Biochemist: The target is ethanolamine utilization protein from Desulfoluna, possibly one domain of it, and the binder is a nanobody. Numbering runs sequentially along each chain as shown.

Target sequence: MDVEALVKAIAAEVLKQVGEESEAPRVFIIGEKTCPKCRAAEKQLGKGHTFLYPDEDPGPGETLRRIVPYLSIRHMADMAAGRADGPLMEKVLAALLAGQPVEVVEYEYKRYADTAPEGLMRLFEGQEAALASFGLSPMDTTKRDTIRIRKPLVTEADVAGAGEQGATELRLPADAQVTPLAVESARDLGITLTRG

Starting nanobody: QVQLQQSGGGLVQAGGSLRLSCAASGRTSSIYAMGWFRQAPGKEREFVGGILRGLTTATYADSVRGRFTISRDDAKATVYLQMNSLKPEDTAVYYCATLSVYIISGRPSEYEIWGQGTQVTVSS

Folding the sequences together gives this model.
Amino acid sequence: MDVEALVKAIAAEVLKQVGEESEAPRVFIIGEKTCPKCRAAEKQLGKGHTFLYPDEDPGPGETLRRIVPYLSIRHMADMAAGRADGPLMEKVLAALLAGQPVEVVEYEYKRYADTAPEGLMRLFEGQEAALASFGLSPMDTTKRDTIRIRKPLVTEADVAGAGEQGATELRLPADAQVTPLAVESARDLGITLTRG
Amino acid sequence: QVQLQQSGGGLVQAGGSLRLSCAASGRTSSIYAMGWFRQAPGKEREFVGGILRGLTTATYADSVRGRFTISRDDAKATVYLQMNSLKPEDTAVYYCATLSVYIISGRPSEYEIWGQGTQVTVSS
């Protein structure tokens, strides 16, 4: 058996397994792909995600999060009454009926906090609370993104790739070796390395 | 050269909360990671969570994620474990431990210095 051929085969298998183990989180953006609010939501979540839109084939795999980039006053009022106006809000309502949480990045009504009458703001706040009870609530910016790696050796490139995917934690096998440069990279990027 | 002094703990009913403290003294500049472990009677020490020096985010075992919070006060060289929504299965002696490397480990055998332990008892 040719040792060089064996080493290449092992390297190829390791690279294949890395790809299979490091899939980007899938985020369903309930909005039109060309909309500036959708682009802003993508930027806020980071490039380390697979963003899916309503008119695209979702492919296999579970969707990690469902995001409404912008909820207008009109749509908020309709949804609080259990109505969905238009195909985007129909997808929101369908998700809620299936018991799937949906997160809102921006509520239009909050832009008027300094000018709108108190009674009107209380109405909007009541509608938001009703929506939260349905599972449609503000985006949770404190949620950690964890990526797991099943490699025997963890390098700076692995850490950098995790950072590009928006991870704040990288979980490793208990017996994984971590290079000194990977440790330094994780520290610089604010990524927690956890072994075991 | 490094000593860990734990405080907090006690008896609480299910659903209750407790806060544990772990204060380091001595040559604390060598401490890069602090971990929390627990040991129920007749069982091995089990990882609860840990935090790296200089970071505000921690990592947790799946069994406590969302209920326990680890925080750090670098000026006091102290790490805290806030335990909420406690369950009878959380009953254990809780230990803090330190590492001189910038990685959190779930393996007790990798930790160098250990606190004295604090009993937490959760009654139904």
């Amino acid at each position: 058996m040719d040792v060089e051929a064996l080493v290449k085969a092992i390297a190829a298998e390791v690279l294949k397994q890395v790809g299979e183990e490091s899939e980007a989180p899938r985020v369903f953006i309930i909005g039109e792909k060309t909309c500036p609010k959708c682009r802003a939501a993508e930027k806020q979540l980071g490039k380390g995600h697979t963003f899916l839109y309503p008119d695209e084939d979702p492919g296999p795999g579970e969707t990690l999060r469902r995001i409404v980039p912008y909820l207008s006053i009109r749509h908020m009022a309709d949804m609080a009454a259990g109505r969905a106006d238009g195909p985007l809000m129909e997808k929101v309502l369908a998700a809620l009926l299936a018991g799937q949480p949906v997160e809102v990045v921006e509520y239009e009504y909050k832009r008027y906090a300094d000018t709108a009458p108190e009674g009107l703001m209380r109405l909007f706040e009541g509608q938001e609370a009703a929506l939260a009870s349905f599972g449609l609530s503000p985006m949770d910016t404190t949620k950690r993104d964890t990526i797991r790696i099943r490699k025997p050796l963890v390098t700076e490139a692995d850490v950098a790739g995790a950072g590009e995917q928006g991870a704040t934690e990288l979980r490793l096998p208990a017996d994984a070796q971590v290079t000194p440069l990977a440790v330094e990279s994780a520290r610089d990027l604010g990524i927690t390395l956890t072994r075991g | 050269q490094v000593q860990l002094q734990q405080s907090g703990g006690g008896l609480v009913q299910a659903g209750g909360s407790l806060r544990l403290s772990c204060a380091a003294s001595g040559r604390t500049s060598s401490i890069y990671a602090m971990g929390w472990f627990r040991q129920a009677p007749g069982k091995e020490r089990e990882f609860v969570g840990g935090i790296l020096r200089g970071l505000t985010t921690a990592t947790y075992a799946d069994s406590v994620r969302g209920r326990f919070t680890i925080s750090r006060d670098d000026a006091k060289a102290t790490v805290y474990l806030q335990m909420n929504s406690l369950k009878p299965e959380d009953t254990a002696v809780y230990y803090c431990a330190t590492l001189s490397v910038y990685i959190i480990s779930g393996r007790p055998s990798e930790y160098e210095i250990w606190g004295q332990g604090t009993q937490v008892t959760v009654s139904s």

Every structure and every binding effect discussed here is computed; none has been measured. The first mutant is L52→K/T59→F/I104→L, with two mutations in CDR2 and the last in CDR3. What do the old residues touch?

Structural biologist: That can't be said. The starting nanobody has no trustworthy modelled pose, so no contacts can be assigned to L52, T59 or I104. The triple mutant is predicted to bind worse, and the baseline stays as it is. Its pose is no more reliable, so the contacts offer no explanation, and the three mutations can't be told apart.

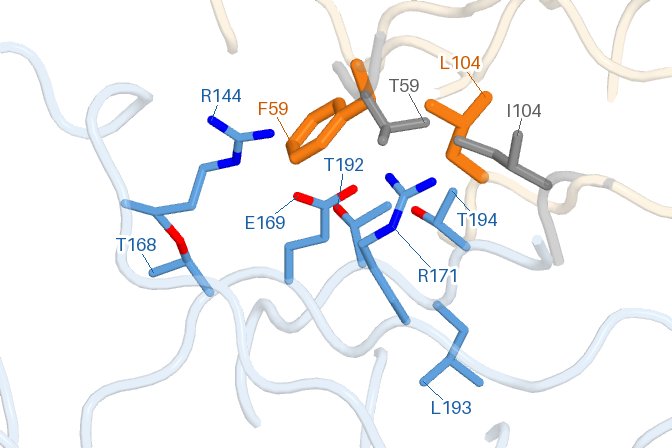
Close-up of T59→F and I104→L, with old side chains in gray, new ones in orange and target residues including R144, E169, R171 and L193 in blue. Here and below, any dashes link polar atoms that lie close in one sampled model; some don't hold up in repeat predictions, and the text doesn't count them.

Biochemist: The same three positions again, with different chemistry: L52→Y/T59→S/I104→K. This puts an aromatic at 52, a smaller hydroxyl at 59 and a positive charge at 104.

Structural biologist: The old residues still have no dependable contacts to lose. Predicted affinity is lower for this mutant too, so the baseline is unchanged. The model again fails to settle on a pose, and the cause stays open.

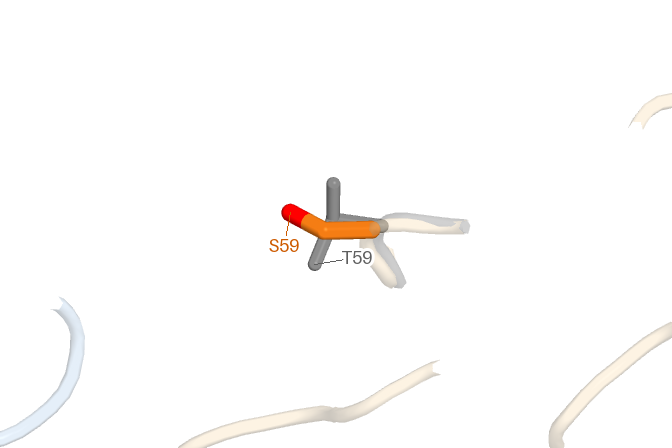
Close-up of T59→S, with the old binder laid onto the new pose; no target residue is close enough to be drawn.

Biochemist: Next is a mutant entirely within CDR3: Y102→R/I103→Y/E112→I. An aromatic becomes a base, an aliphatic becomes an aromatic, and an acid becomes an aliphatic.

Structural biologist: None of the three old residues has a contact we can rely on. Together the mutations are predicted to impair binding, and the baseline is kept. There is still no believable interface to explain why.

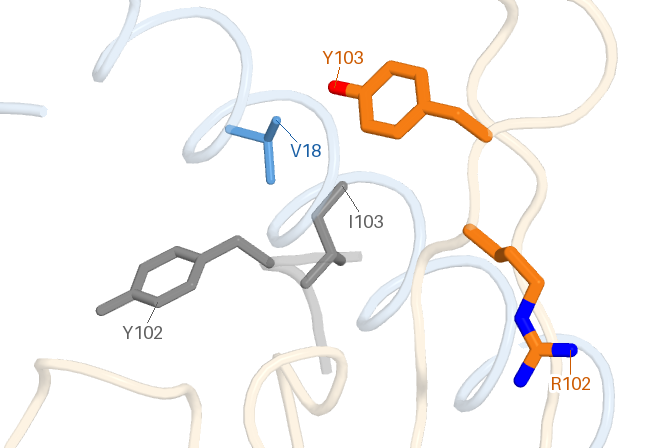
Close-up of Y102→R and I103→Y, with the old binder laid onto the new pose and target residue V18 drawn.

Biochemist: Now a single mutation, G106→V, in CDR3. Glycine has no side chain, so this adds a small, branched aliphatic one.

Structural biologist: G106 starts without any assignable contact. The mutation is predicted to be advantageous, and this mutant becomes the new baseline. A credible pose now appears: V106 pairs backbone to backbone with the target's R195, and its side chain rests on G196. A likely reason is that valine favors an extended backbone more than flexible glycine does, which would suit that pairing.

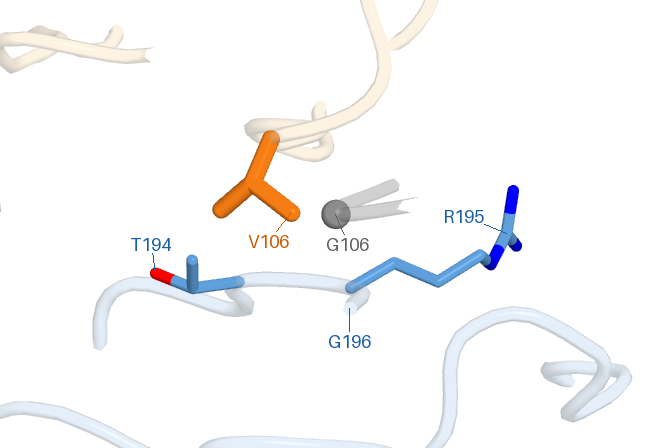
Close-up of G106→V with target residues T194, R195 and G196.

Biochemist: On that baseline, Y102→W, also in CDR3. What does Y102 contact?

Structural biologist: It lies against V183 and R187, on a helix of the target. With tryptophan there, predicted affinity rises by a large margin, and the mutant is carried forward as the baseline. W102 keeps both contacts and adds A186 and L193. The larger aromatic surface probably covers more of this mostly nonpolar patch.

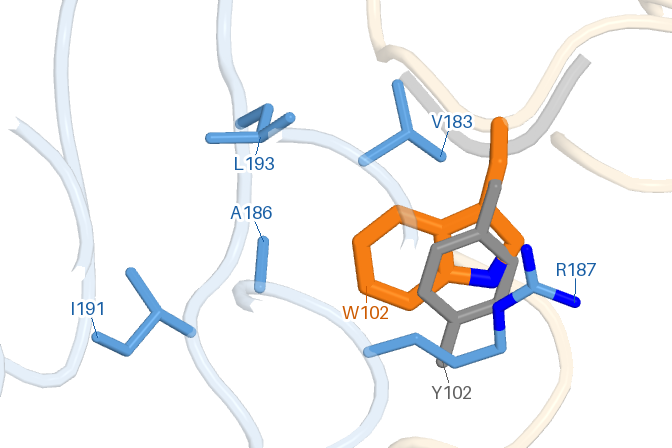
Close-up of Y102→W with target residues V183, A186, R187, I191 and L193.

Biochemist: The next mutant spans all three loops: Y32→Q in CDR1, T57→Q in CDR2 and R107→K in CDR3.

Structural biologist: None of the old residues does much. Y32 has no lasting contact with the target, T57 only grazes T192, and R107 sits at the edge of A174. The combined mutant is predicted to bind better and becomes the baseline. Q32 now hydrogen-bonds to R187 and Q57 lies against T168, while K107 is as marginal as the arginine was. The new polar contacts may help, but no single mutation can be credited.

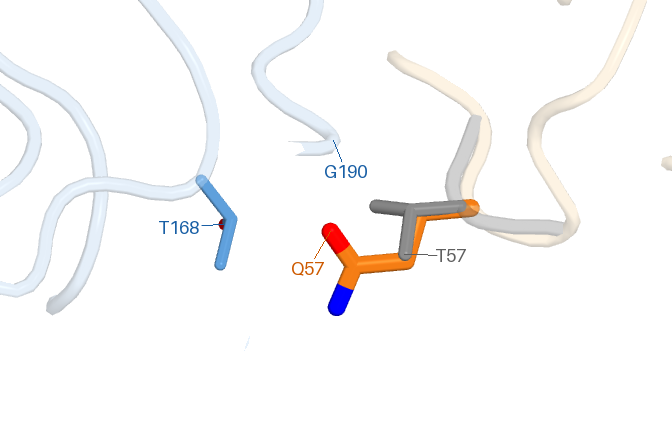
Close-up of T57→Q, with the old binder laid onto the new pose and target residues T168 and G190 drawn.

Biochemist: I104→Y, alone, in the middle of CDR3. What does the isoleucine do?

Structural biologist: Its backbone pairs with the backbones of L193 and R195 on a target strand, and its side chain sits against T194. Tyrosine is predicted to be severely damaging, so the baseline stays. The modelled interface is no longer reliable. Tyrosine's bulky, rigid ring is probably a poor fit where a slimmer aliphatic chain sat.

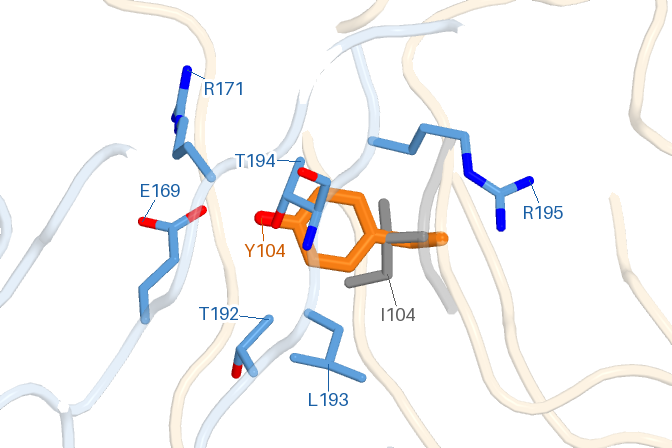
Close-up of I104→Y, with the mutant laid onto the earlier pose and target residues including T192, L193, T194 and R195 drawn.

Biochemist: In CDR2, T59→N. Both side chains are polar. What does T59 bond to?

Structural biologist: It hydrogen-bonds to E169 and R171, both on target strands. Predicted affinity falls sharply with asparagine, and the baseline is retained. N59 keeps a hydrogen bond to E169 and rests against it, but bonds to T194 instead of R171. Nearby, the binder's L55 loses its contact with T192. The larger amide may disturb its surroundings, though these changes look modest beside so large a predicted loss.

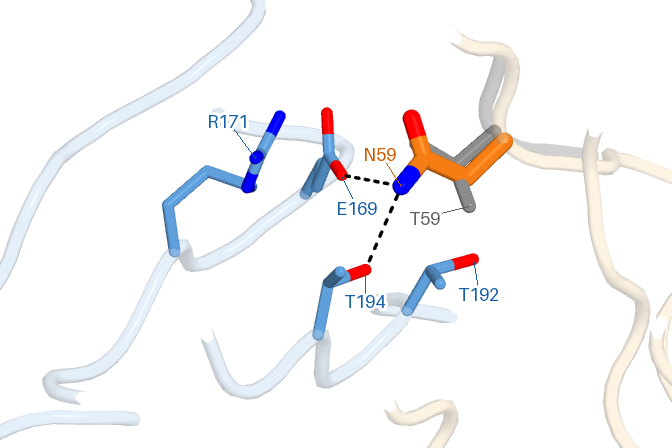
Close-up of T59→N with target residues E169, R171, T192 and T194.

Biochemist: Back to CDR3 for V106→I, which adds one carbon to the side chain that pairs with R195 and rests on G196.

Structural biologist: The mutation is predicted to be tolerated, with affinity essentially unchanged, and the baseline keeps its valine. I106 makes the same backbone pairing and the same contact with G196. The extra carbon seems to find nothing new to touch.

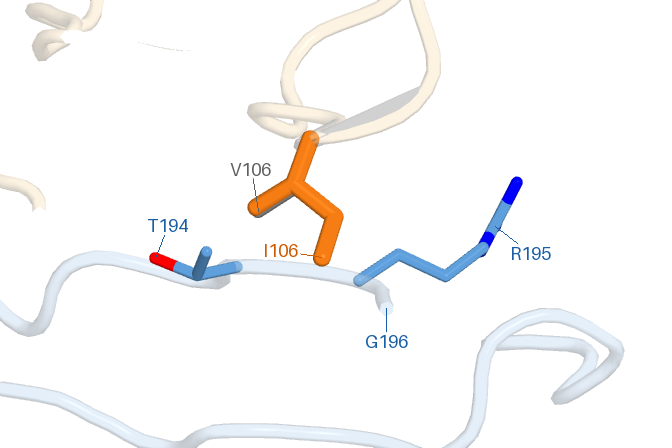
Close-up of V106→I, with the old binder laid onto the new pose and target residues T194, R195 and G196 drawn.

Biochemist: L52→Y, this time by itself. Does L52 now have a defined role in CDR2?

Structural biologist: Yes, it sits against T192 on a target strand. The tyrosine mutant is predicted to bind far worse, so L52 stays in the baseline. No dependable pose survives. The likeliest problem is size, since a large ring has to go where a leucine fitted.

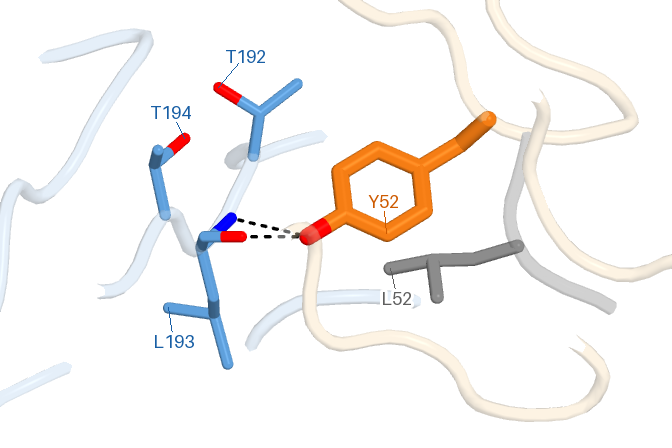
Close-up of L52→Y with target residues T192, L193 and T194.

Biochemist: A subtler mutation in CDR2: L55→I, two side chains with the same atoms but different branching. L55 touches G190 and T192.

Structural biologist: Predicted affinity is lower, and the baseline doesn't change. I55 still touches both G190 and T192, so the contacts don't account for the drop. Isoleucine branches closer to the backbone, and that shape may fit less well.

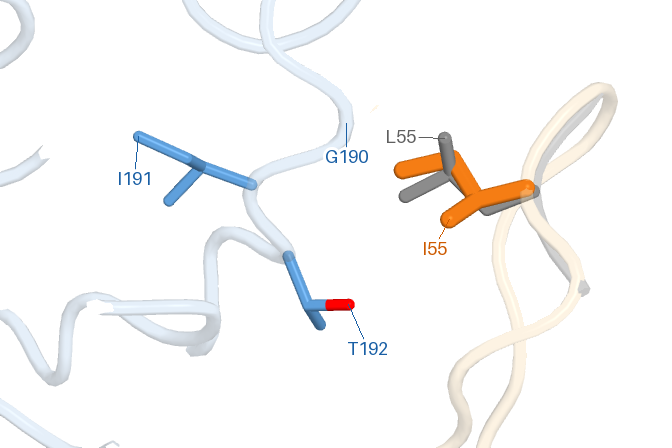
Close-up of L55→I, with the old binder laid onto the new pose and target residues G190, I191 and T192 drawn.

Biochemist: I103→F in CDR3 swaps an aliphatic for an aromatic. What surrounds I103?

Structural biologist: V178, L193 and R195. Phenylalanine is predicted to impair binding, and I103 is kept in the baseline. F103 still meets L193 and R195 but loses V178, and the whole pose shifts. The ring is probably too large for the space the isoleucine occupied.

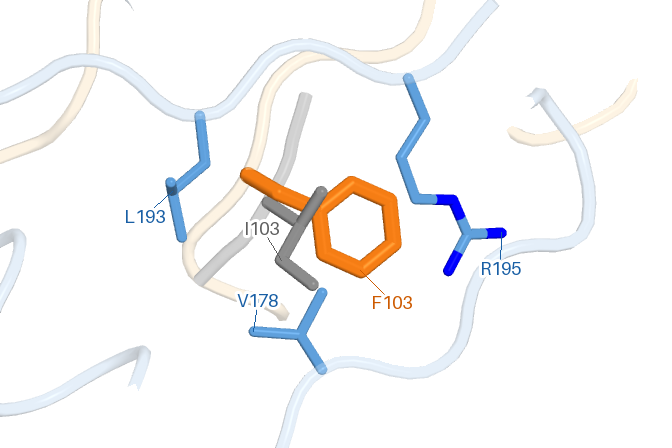
Close-up of I103→F with target residues V178, L193 and R195.

Biochemist: A triple mutant now: Q57→T in CDR2, which restores the starting residue, plus I104→M and K107→F in CDR3.

Structural biologist: In the baseline, Q57 lies against T168, I104 pairs with L193 and R195 through its backbone and touches T194, and K107 only skims A174. This combination is predicted to improve binding, and it becomes the baseline. T57 now meets R144, M104 preserves all of I104's contacts, and F107 covers A174, R195 and G196. There are losses too: Q32's hydrogen bond to R187, T59's to R171, and W102's contact with L193. Replacing a positive lysine near R195 with an aromatic may be what helps, but the three mutations aren't separated.

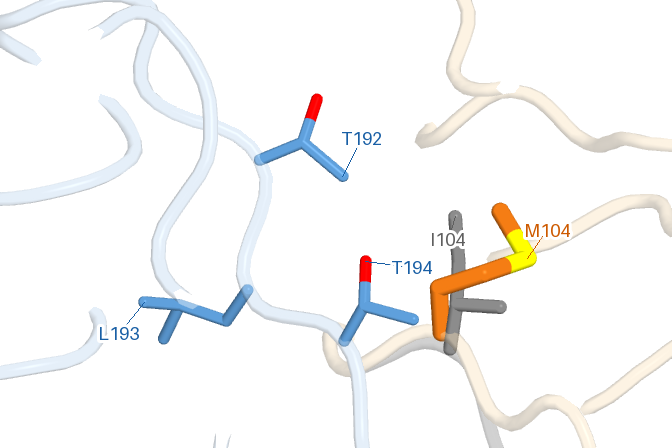
Close-up of I104→M with target residues T192, L193 and T194.

Biochemist: W102→Y puts the starting residue back at 102 in this newer background. W102 currently touches V183, A186 and R187.

Structural biologist: The reversal is predicted to bind worse, so tryptophan stays in the baseline. Y102 keeps V183 and R187 but gives up A186. Elsewhere, M104 gains a contact with T192 while T59 loses one. The smaller ring covers less of the helix, which agrees with the earlier gain from tyrosine to tryptophan.

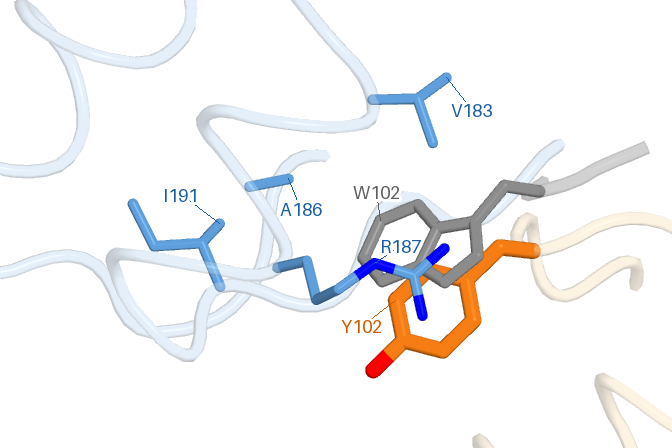
Close-up of W102→Y with target residues V183, A186, R187 and I191.

Biochemist: L52→D/I103→E/M104→S. Two acids and a small hydroxyl replace three oily side chains, one in CDR2 and two in CDR3.

Structural biologist: In the baseline L52 touches T192, I103 touches V178 and L193, and M104 combines its backbone pairing to L193 and R195 with contact to T194. The mutant is predicted to be heavily damaging, and the baseline stands. No reliable interface remains. Charged and polar groups are probably poor substitutes for these nonpolar contacts, though the share of each mutation is unknown.

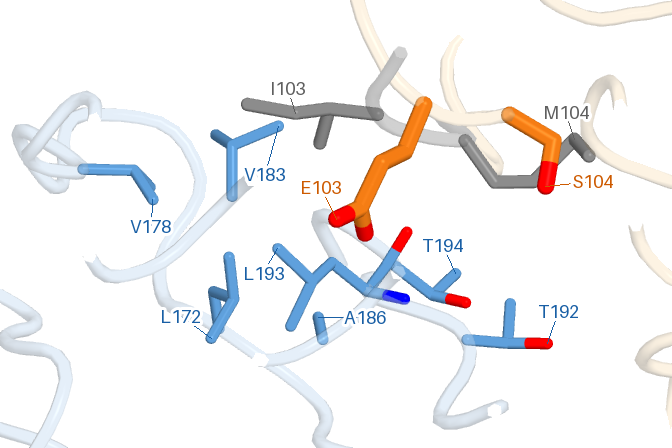
Close-up of I103→E and M104→S, with the mutant laid onto the earlier pose and target residues including V178, T192, L193 and T194 drawn.

Biochemist: Another CDR3 triple: I103→T/V106→D/F107→V. What is at stake at the last two positions?

Structural biologist: V106 pairs with R195's backbone and rests on G196, and F107 covers A174, R195 and G196. I103, as before, touches V178 and L193. Predicted affinity drops drastically, and the baseline is not replaced. The pose can no longer be trusted. All three mutations remove oily surface, which is the probable common thread, but none can be singled out.

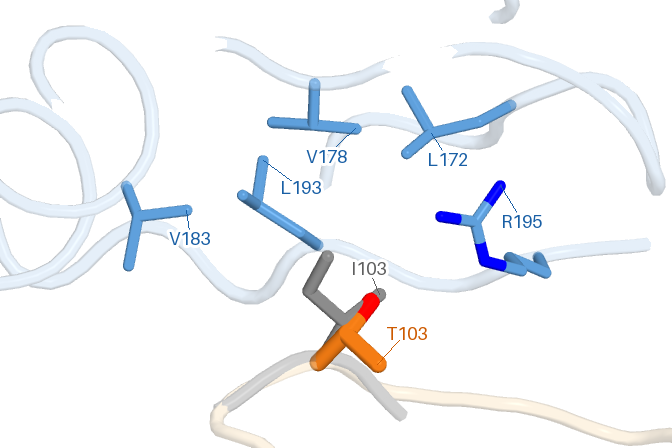
Close-up of I103→T, with the mutant laid onto the earlier pose and target residues including V178, V183, L193 and R195 drawn.

Biochemist: E110→Y, alone, toward the end of CDR3. Does the glutamate touch anything?

Structural biologist: Only lightly, at the fringes of A174 and R195. Even so, tyrosine is predicted to be much worse for binding, and E110 remains in the baseline. The modelled interface falls apart. One plausible reason is the loss of a negative charge near the positive R195; such slight contacts alone wouldn't suggest so large an effect.

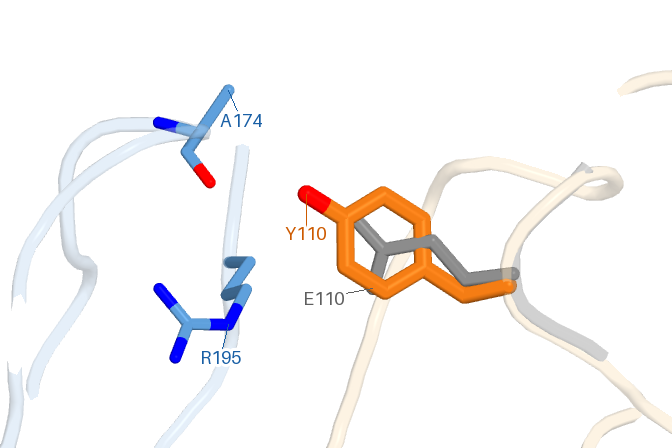
Close-up of E110→Y, with the mutant laid onto the earlier pose and target residues A174 and R195 drawn.

Biochemist: L55→I/T59→D/E110→P, with two mutations in CDR2 and one in CDR3.

Structural biologist: In the baseline L55 touches G190, T59 hydrogen-bonds to E169 and rests on T192, and E110 skirts A174 and R195. The mutant is predicted to bind far worse, so the baseline holds. No dependable pose is left. D59 would place an acid beside the acidic E169, a likely source of repulsion, but the other two mutations may contribute as well.

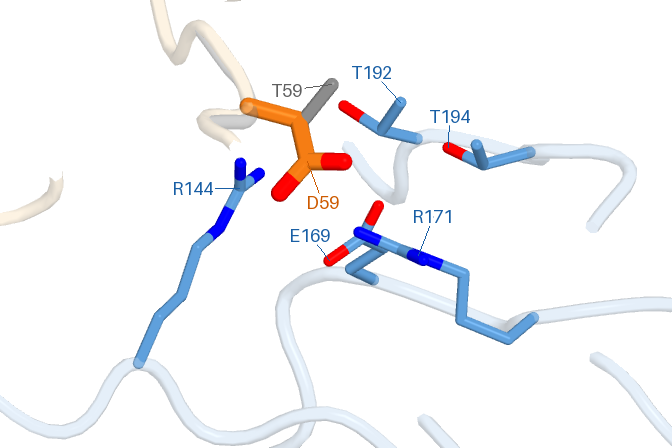
Close-up of T59→D, with the mutant laid onto the earlier pose and target residues including R144, E169, R171 and T192 drawn.

Biochemist: Which design is the overall best, then?

Structural biologist: The one from the Q57→T/I104→M/K107→F mutant. It is predicted to bind far better than the starting nanobody, from which it differs by Y32→Q, Y102→W, I104→M, G106→V and R107→F.

Final nanobody: QVQLQQSGGGLVQAGGSLRLSCAASGRTSSIQAMGWFRQAPGKEREFVGGILRGLTTATYADSVRGRFTISRDDAKATVYLQMNSLKPEDTAVYYCATLSVWIMSVFPSEYEIWGQGTQVTVSS

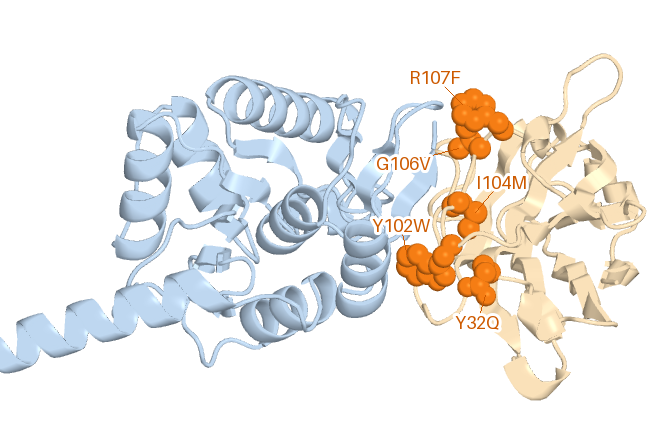
The whole final complex, with the target in pale blue, the binder in pale orange and the side chains that differ from the start as orange spheres.

Biochemist: So what does this target want from a binder?

Structural biologist: The predictions favor a mostly nonpolar CDR3 lying along the target's 193–195 strand. Position 102 wants a large aromatic, with tryptophan ahead of tyrosine in both backgrounds. Position 103 wants a compact aliphatic: phenylalanine alone does worse, and tyrosine, glutamate and threonine appear only in losing combinations. Position 104 accepts isoleucine or methionine but not tyrosine, and whether methionine is the better of the two is unresolved. At 106, valine beats glycine and isoleucine matches it. Phenylalanine at 107 makes good contacts, but its benefit is never isolated.

In CDR2, the predictions favor leucine at 52 and 55, and threonine at 59, where it can bond to E169. Tyrosine at 52, isoleucine at 55 and asparagine at 59 each do worse alone. The choices at 32 and 57 remain open, because they change only alongside others.

What to avoid is bulky rings at 52, 103 and 104, and probably acids or small polar groups in the oily CDR3 stretch, though those are tested only in groups. Glutamate at 110 is worth keeping near R195, despite its faint contacts.